Q: How does an antibody grip a site where arginines and a glutamate crowd around small nonpolar patches? That is the problem posed by this DUF4224 domain-containing protein from Pseudomonadota.

The target is: MESPLFLTADELSTLTGFKSPARQVEWLRTKGWRFEVNGNRRAIVARKYAEKMLGCGVPEAQTYQPNFGAMQGA

The starting antibody Fv is: VH: EVQLVESGGGLVQPGGSLRLSCEASEITISDDFMNWVRQAPGKGLEWVSIIFVLGRTNYADSVKGRFTISRDNSKNTMYLQMNSLRAEDTAVYYCARNDDDIEELFWGQGTLVTVSS VL: QSVLTQPPSVSAAPGQKVTISCSGSSSKGIRSYVSWYQQLPGTAPKLLIYDDNKRLSGIPDRFSGSKSGTSATLGITGLQTGDEADYYCGTLDVSIGRNVFGGGTKLTVL

Predicted complex (target, then binder):
């Protein structure tokens, strides 16, 4: 099963510690997270972004960093 | 019954300072977003400032740099420190809270600030 | 910047119905839940309606709220002289982190 694109309401409550939409948004803003607000005053946070913010990054981006130090002398 | 009681209003000269207080009962002010909203005589409501649950603050452009919102949780009291007062700051100042369930405003009775020579 | 626009005044006779509109500044209307406040002469504002259409406990059902895709409306039926007041729409705009109000509507009961 593919994961949802955005964090669910329960996941936002777990992440922020608040059930209130306005308090969830204020937590995200205070902590410097990227989010959008939808028409129901609810925060929209991308799942892959949240995982990255908490240190679950994609290692493959690191493997595509060739050692450009060898190319500086050109 | 939740009550918000403002105090500290009065007559002050332009350039002067004044500190407003809002004491709350039956709620803990650190659990709500707390606001100051003002109303000049014969005019509409103007939002002035907010202090959020986690302590971040925000201000209307017209007061930024001159007014400071704060709270003392041990006294269950919010404050508005007003410096460099101008005639256009003359208004009734309301303490208002965004309830944690409804998320809309519940108001105190207001305190009058008059800035005049 | 969020701006809520209301007519400056409305009037109607006792027993009649009146509506007060509130519209946002964008062509898509109001993006957040709308609240309505009554301010009787010489008093603080009082919350009547929240979440567009929910009455606060103790508010008579003569007061109603609704929101279409472009604007919000406060309806008052069975007008009484005691309904003469200023009415404000408002919202907690979480996108900018502030409470926003309409300019207010003076209701006169003639």
């Amino acid at each position: 099963m593919e994961s949802p694109l955005f964090l669910t309401a329960d996941e936002l409550s777990t992440l922020t510690g608040f059930k209130s939409p306005a308090r969830q948004v204020e937590w995200l803003r205070t902590k410097g997270w990227r989010f959008e607000v939808n028409g129901n005053r609810r925060a929209i946070v991308a799942r892959k972004y949240a995982e990255k913010m908490l240190g679950c990054g994609v290692p493959e981006a690191q493997t595509y960093q060739p050692n450009f130090g060898a190319m500086q002398g050109a | 019954e939740v009550q918000l009681v403002e105090s500290g209003g009065g007559l002050v000269q332009p350039g002067g300072s004044l500190r407003l207080s809002c004491e709350a009962s039956e709620i803990t002010i650190s659990d709500d977003f707390m606001n100051w909203v003002r109303q000049a005589p014969g005019k509409g409501l103007e939002w002035v400032s907010i202090i959020f649950v986690l302590g971040r603050t925000n201000y209307a452009d017209s007061v930024k740099g001159r007014f400071t919102i704060s709270r003392d949780n041990s006294k269950n009291t919010m404050y508005l420190q007003m410096n460099s007062l101008r005639a256009e700051d003359t208004a009734v100042y309301y303490c208002a809270r965004n309830d944690d369930d409804i998320e809309e405003l519940f108001w105190g009775q207001g305190t009058l600030v008059t800035v005049s020579s | 910047q969020s701006v809520l626009t209301q007519p400056p005044s409305v009037s109607a006779a006792p027993g009649q119905k009146v509506t007060i509109s509130c519209s946002g500044s964008s062509s898509k209307g109001i993006r957040s839940y709308v609240s309505w406040y009554q301010q009787l002469p010489g008093t603080a504002p009082k919350l009547l309606i929240y979440d567009d259409n929910k009455r606060l406990s103790g508010i008579p059902d003569r007061f109603s709220g609704s929101k279409s895709g472009t604007s919000a409306t406060l309806g008052i039926t069975g007008l009484q002289t005691g309904d003469e007041a200023d009415y404000y729409c408002g919202t907690l705009d979480v996108s900018i982190g502030r409470n926003v109000f309409g300019g207010g509507t003076k209701l006169t009961v003639l």

A: It has to pair charges while fitting side chains against the surface between them. All structures and outcomes here are computational estimates, with no measurement behind them. Numbering is sequential along each chain, and residues without a heavy-chain or light-chain label are the target's.

Initially, heavy-chain E103 and E104 form salt bridges with R41, heavy-chain D32 with R23, and heavy-chain R56 with E26. Each variant is built from, and compared with, the best design so far, called the reference.

Q: What does light-chain R31N do in CDR-L1?

A: It gives a predicted gain and becomes the reference. The arginine only grazes V37 through N40, and the asparagine grazes N38 and G39. Hydrogen bonds appear between light-chain Y33 and N40 and, through backbone, between light-chain L92 and R41, so the benefit may be indirect.

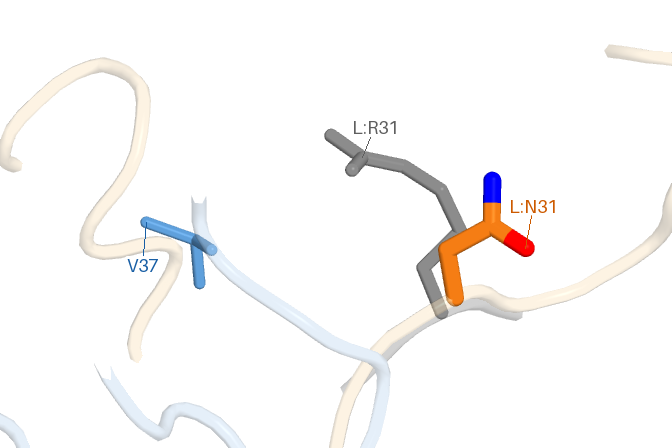
Light-chain R31N near V37, with the old side chain gray, the new one orange and target residues blue. These views use one predicted model apiece and draw its polar contacts as dashes; the description keeps to bonds found in a majority of the models.

Q: What about light-chain Y33E/L92W, in CDR-L1 and CDR-L3?

A: The pair brings a predicted loss. Both recently formed hydrogen bonds disappear. The glutamate hardly reaches the target where tyrosine lies against N40 and R41, while the tryptophan rests on A22. Contacts shift elsewhere too, and neither replacement can be blamed alone.

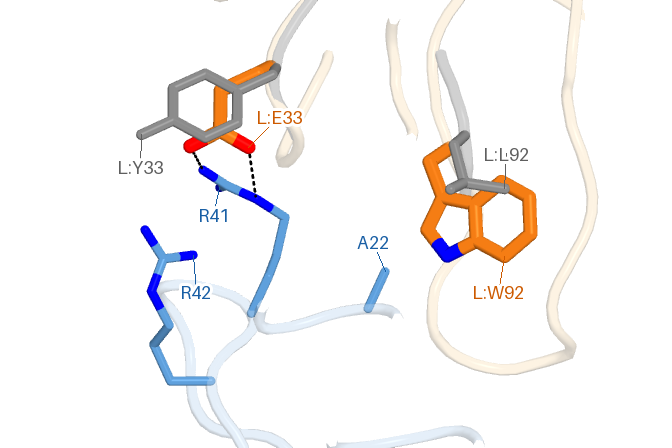
Light-chain Y33E/L92W near A22, R41 and R42, with the old binder laid onto the new pose.

Q: And heavy-chain E103D, in CDR-H3?

A: That is a predicted loss. Glutamate hydrogen-bonds to S20 and the A22 backbone, pairs with R41 and nestles against S20 through A22. Aspartate keeps only the S20 bond. The charge is unchanged, so being one methylene shorter is the likely problem.

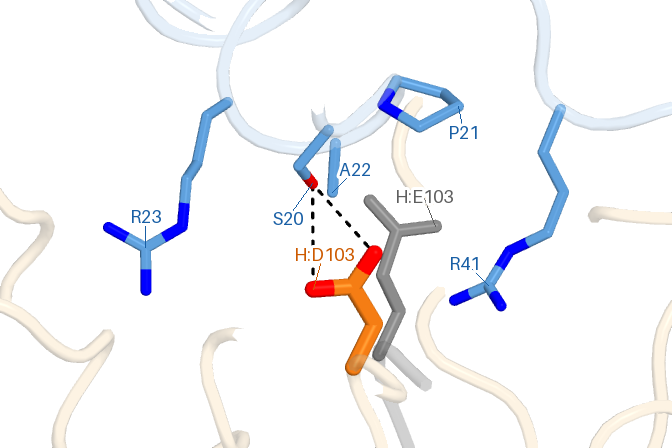
Heavy-chain E103D among S20, P21, A22, R23 and R41.

Q: How does heavy-chain L54V fare in CDR-H2?

A: It comes out as a predicted loss. Both side chains rest against W27 and T30 on the target helix, although heavy-chain E103 loses its packing against A22. Leucine's longer reach may fit better, but the local contacts do not show why.

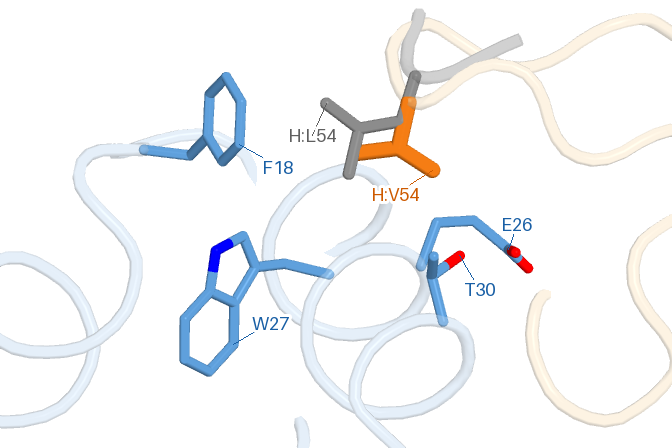
Heavy-chain L54V beside F18, E26, W27 and T30.

Q: What follows from light-chain G97Q, in CDR-L3?

A: Predicted binding is essentially unchanged, so the reference stays. Glutamine leans on R29, which glycine scarcely meets, but the backbone hydrogen bond between light-chain S95 and R29 goes. The effects may cancel.

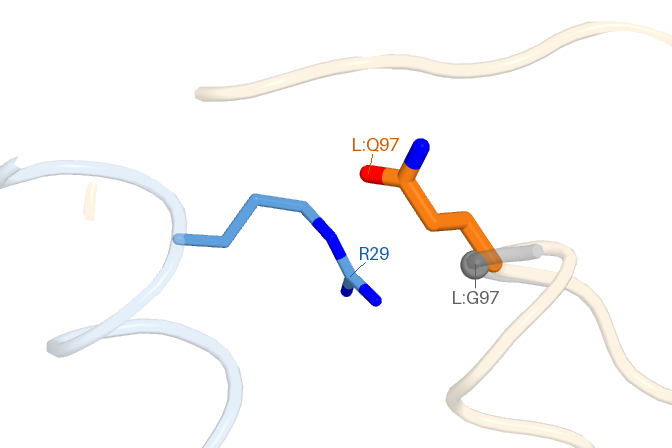
Light-chain G97Q next to R29.

Q: What happens with heavy-chain F33L, in CDR-H1?

A: There is a large predicted loss. The ring covers A22 and R23, whereas leucine covers only R23. Despite some new packing elsewhere, R41 loses its packing with heavy-chain E103 and its bond with light-chain L92. A broad aromatic face may seat the helix in a way that supports those contacts.

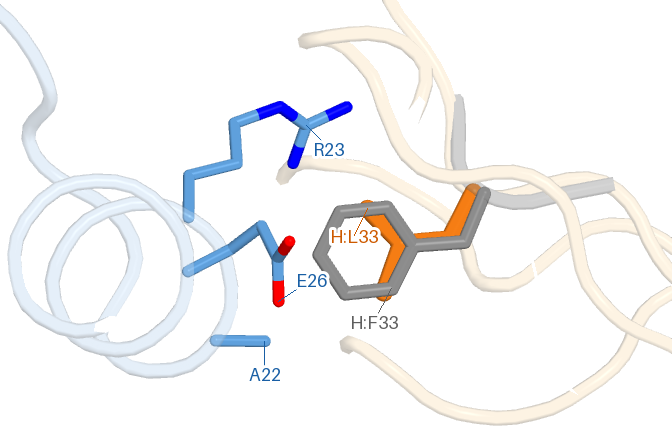
Heavy-chain F33L with A22, R23 and E26.

Q: And light-chain V94M, in CDR-L3?

A: This yields a predicted gain and is carried forward. Methionine retains valine's contacts with A22, V25 and R41 and the backbone hydrogen bond to R29. It exchanges V37 for E26, while light-chain S95 takes up V37. A longer, flexible nonpolar side chain plausibly fits the helix face better.

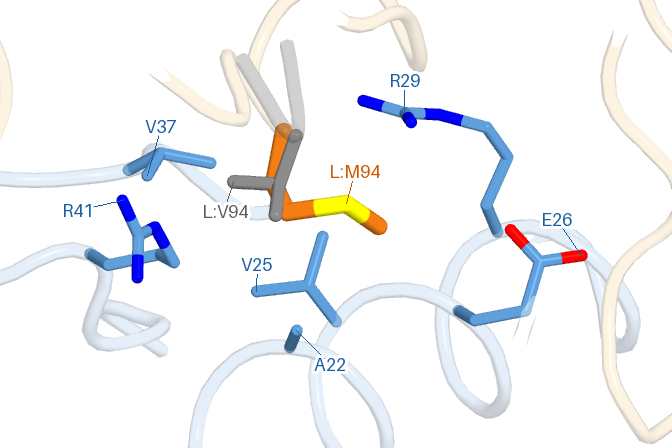
Light-chain V94M amid A22, V25, E26, R29, V37 and R41.

Q: What does heavy-chain L54V/D100E do across CDR-H2 and CDR-H3?

A: It produces a predicted loss. Valine now touches E26 and T30, giving up leucine's contact with W27. Glutamate preserves aspartate's packing and salt bridge with R23. The valine replacement is unfavorable alone and may account for this, leaving the glutamate's effect unknown.

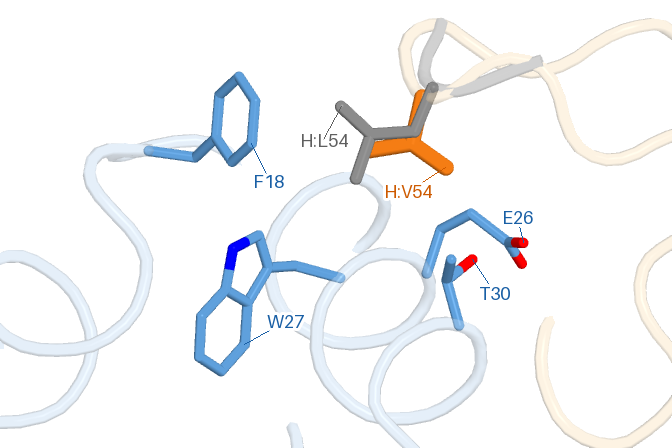
Heavy-chain L54V, from the paired variant, near F18, E26, W27 and T30.

Q: How does heavy-chain E103D behave now that light-chain M94 is present?

A: Again the result is a predicted loss. Aspartate merely skims S20, A22 and R41, without glutamate's hydrogen bonds or salt bridge. That supports the inference that this position needs reach as well as charge.

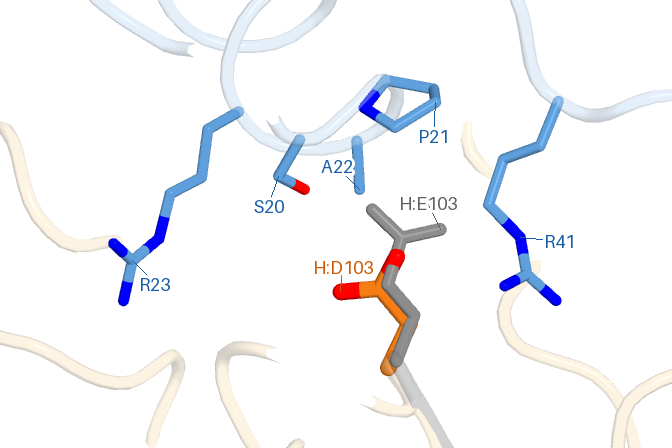
Heavy-chain E103D shown with S20, P21, A22, R23 and R41.

Q: What about heavy-chain D100I, in the same loop?

A: The predicted loss is large. Isoleucine still lies against R23 but cannot form aspartate's salt bridge. Putting a branched hydrocarbon beside that positive charge probably costs both electrostatic attraction and hydration.

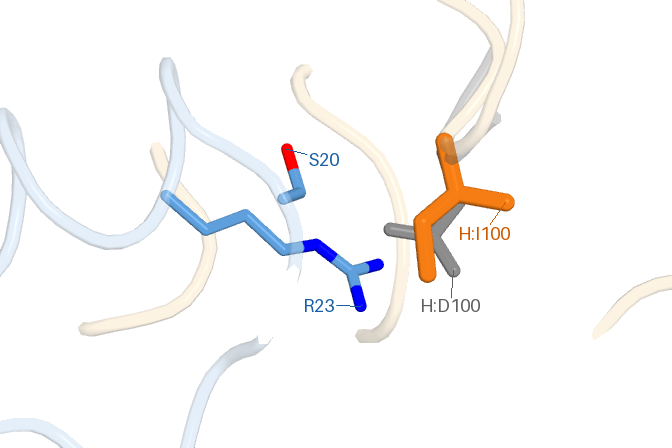
Heavy-chain D100I beside S20 and R23.

Q: And light-chain N31G/S95T, in CDR-L1 and CDR-L3?

A: The prediction is about level, and the reference stands. Glycine, like asparagine, only brushes N38 and G39. Threonine keeps serine's backbone hydrogen bond to R29 but drops its packing against V37, with no evident net cost for the pair.

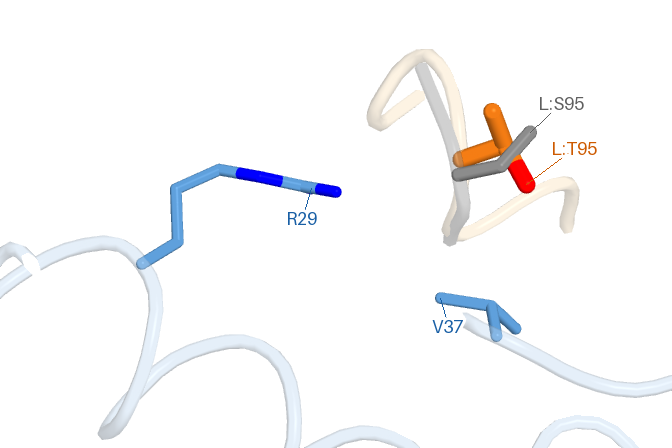
Light-chain S95T near R29 and V37.

Q: How does heavy-chain D32E/L54N fare, in CDR-H1 and CDR-H2?

A: It leads to a predicted loss. At heavy-chain position 32, either acid now makes only faint contact with R23. Asparagine exchanges leucine's packing against W27 and T30 for hydrogen bonds to E26 and T30. Light-chain Y33 gains a backbone bond with G39, while heavy-chain R56 stops leaning on R29. Polar bonds may not repay the lost nonpolar cover on W27, though this variant cannot separate the two replacements.

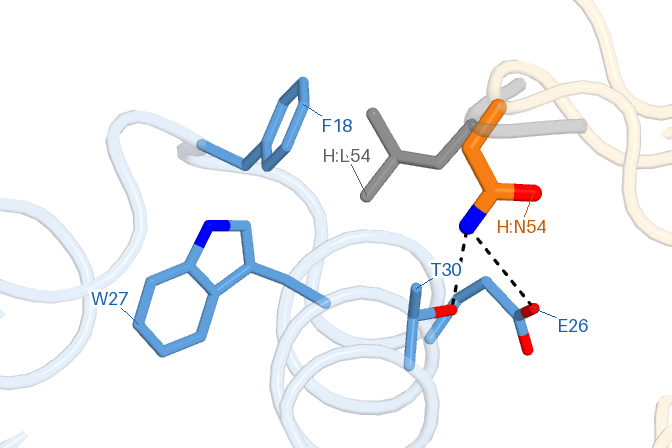
Heavy-chain L54N beside F18, E26, W27 and T30.

Q: What comes of heavy-chain V53D/light-chain S95R, in CDR-H2 and CDR-L3?

A: Together they give a predicted gain and form the new reference. The arginine stays against V37 but lacks serine's backbone bond to R29. The aspartate, like valine, makes only glancing contact with F18 and R23, and also skims E26.

Meanwhile, R23 gains a backbone hydrogen bond with heavy-chain N98 and loses its salt bridge with heavy-chain D100, so that bridge appears dispensable here. The contacts leave the gain largely unexplained, and neither replacement can take sole credit.

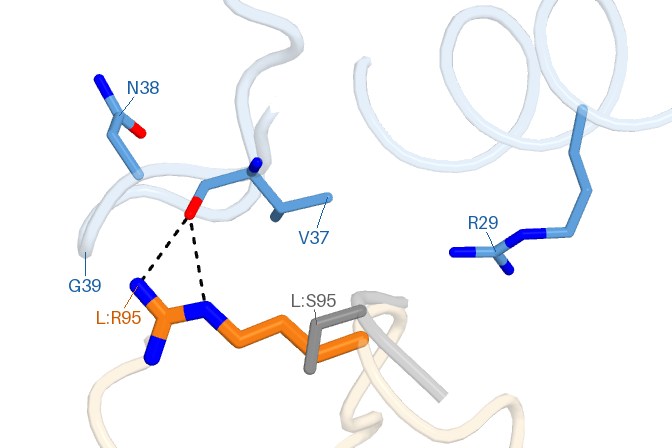
Light-chain S95R near R29, V37, N38 and G39.

Q: What does light-chain Y33K do in CDR-L1?

A: A predicted gain follows, and this variant becomes the reference. Lysine rests against N40 just as tyrosine does. The visible change is in CDR-L3, where light-chain R95 gains a hydrogen bond to the N38 backbone. The slimmer, more flexible lysine may let the neighboring loop settle against the target.

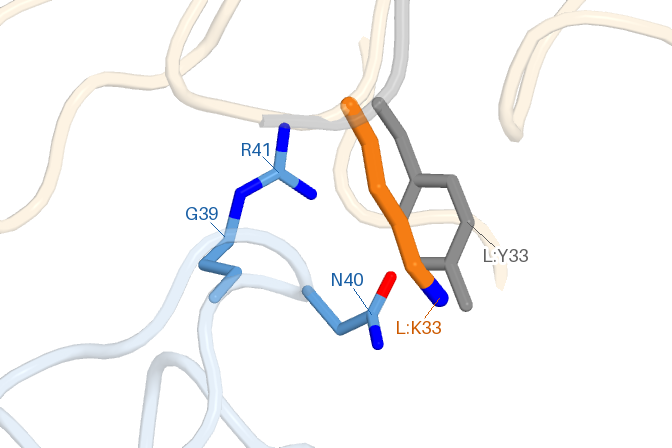
Light-chain Y33K alongside G39, N40 and R41.

Q: And heavy-chain F52L, in CDR-H2?

A: That brings a predicted loss. Both side chains lie against E26, and heavy-chain D31 gains a salt bridge with R23. However, R41 loses its packing with heavy-chain E103 and its bond with light-chain L92, and light-chain R95 lets go of N38. As with heavy-chain F33, the ring may hold the target in a pose that suits more distant contacts.

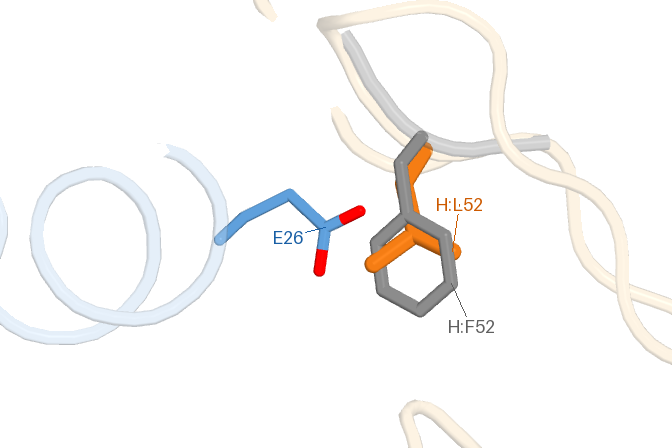
Heavy-chain F52L next to E26.

Q: Which design comes out best overall?

A: It is the one carrying heavy-chain V53D and light-chain R31N/Y33K/V94M/S95R. It shows a large predicted gain over the start, and its interface is modelled with confidence.

Its sequence is: VH: EVQLVESGGGLVQPGGSLRLSCEASEITISDDFMNWVRQAPGKGLEWVSIIFDLGRTNYADSVKGRFTISRDNSKNTMYLQMNSLRAEDTAVYYCARNDDDIEELFWGQGTLVTVSS VL: QSVLTQPPSVSAAPGQKVTISCSGSSSKGINSKVSWYQQLPGTAPKLLIYDDNKRLSGIPDRFSGSKSGTSATLGITGLQTGDEADYYCGTLDMRIGRNVFGGGTKLTVL

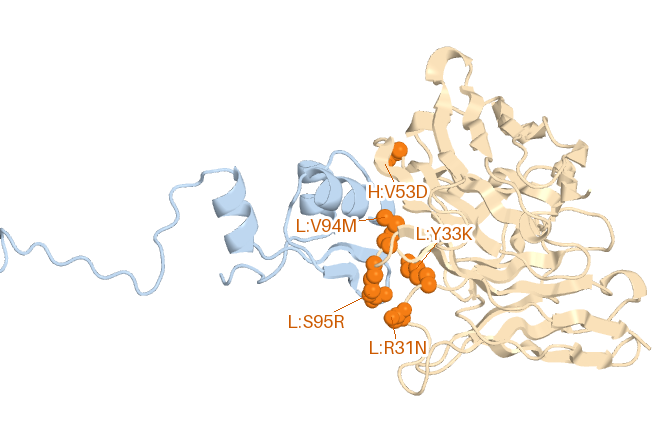
The whole final complex, with the target pale blue, the binder pale orange and the side chains that differ from the start as orange spheres.

Q: What does this target want from a binder?

A: On the heavy chain, the predictions favor aromatic rings at positions 33 and 52, against A22, R23 and E26, and leucine at 54 over W27 and T30. They favor an acid at 100 near R23, and a glutamate at 103, long enough to link S20, the A22 backbone and R41. Heavy-chain E104 and R56 keep their salt bridges to R41 and E26, though no variant tests them.

On the light chain, they favor a long nonpolar methionine at 94 across the helix face, asparagine over arginine at 31, and lysine at 33 beside N40. Light-chain R95 ends up hydrogen-bonded to the backbone of V37 and N38, but its benefit is seen only together with heavy-chain D53.

The changes to avoid, by these predictions, lie mostly on the heavy chain: swapping either ring for leucine, shortening the glutamate at 103, putting valine or possibly asparagine at 54, and placing a hydrocarbon at 100.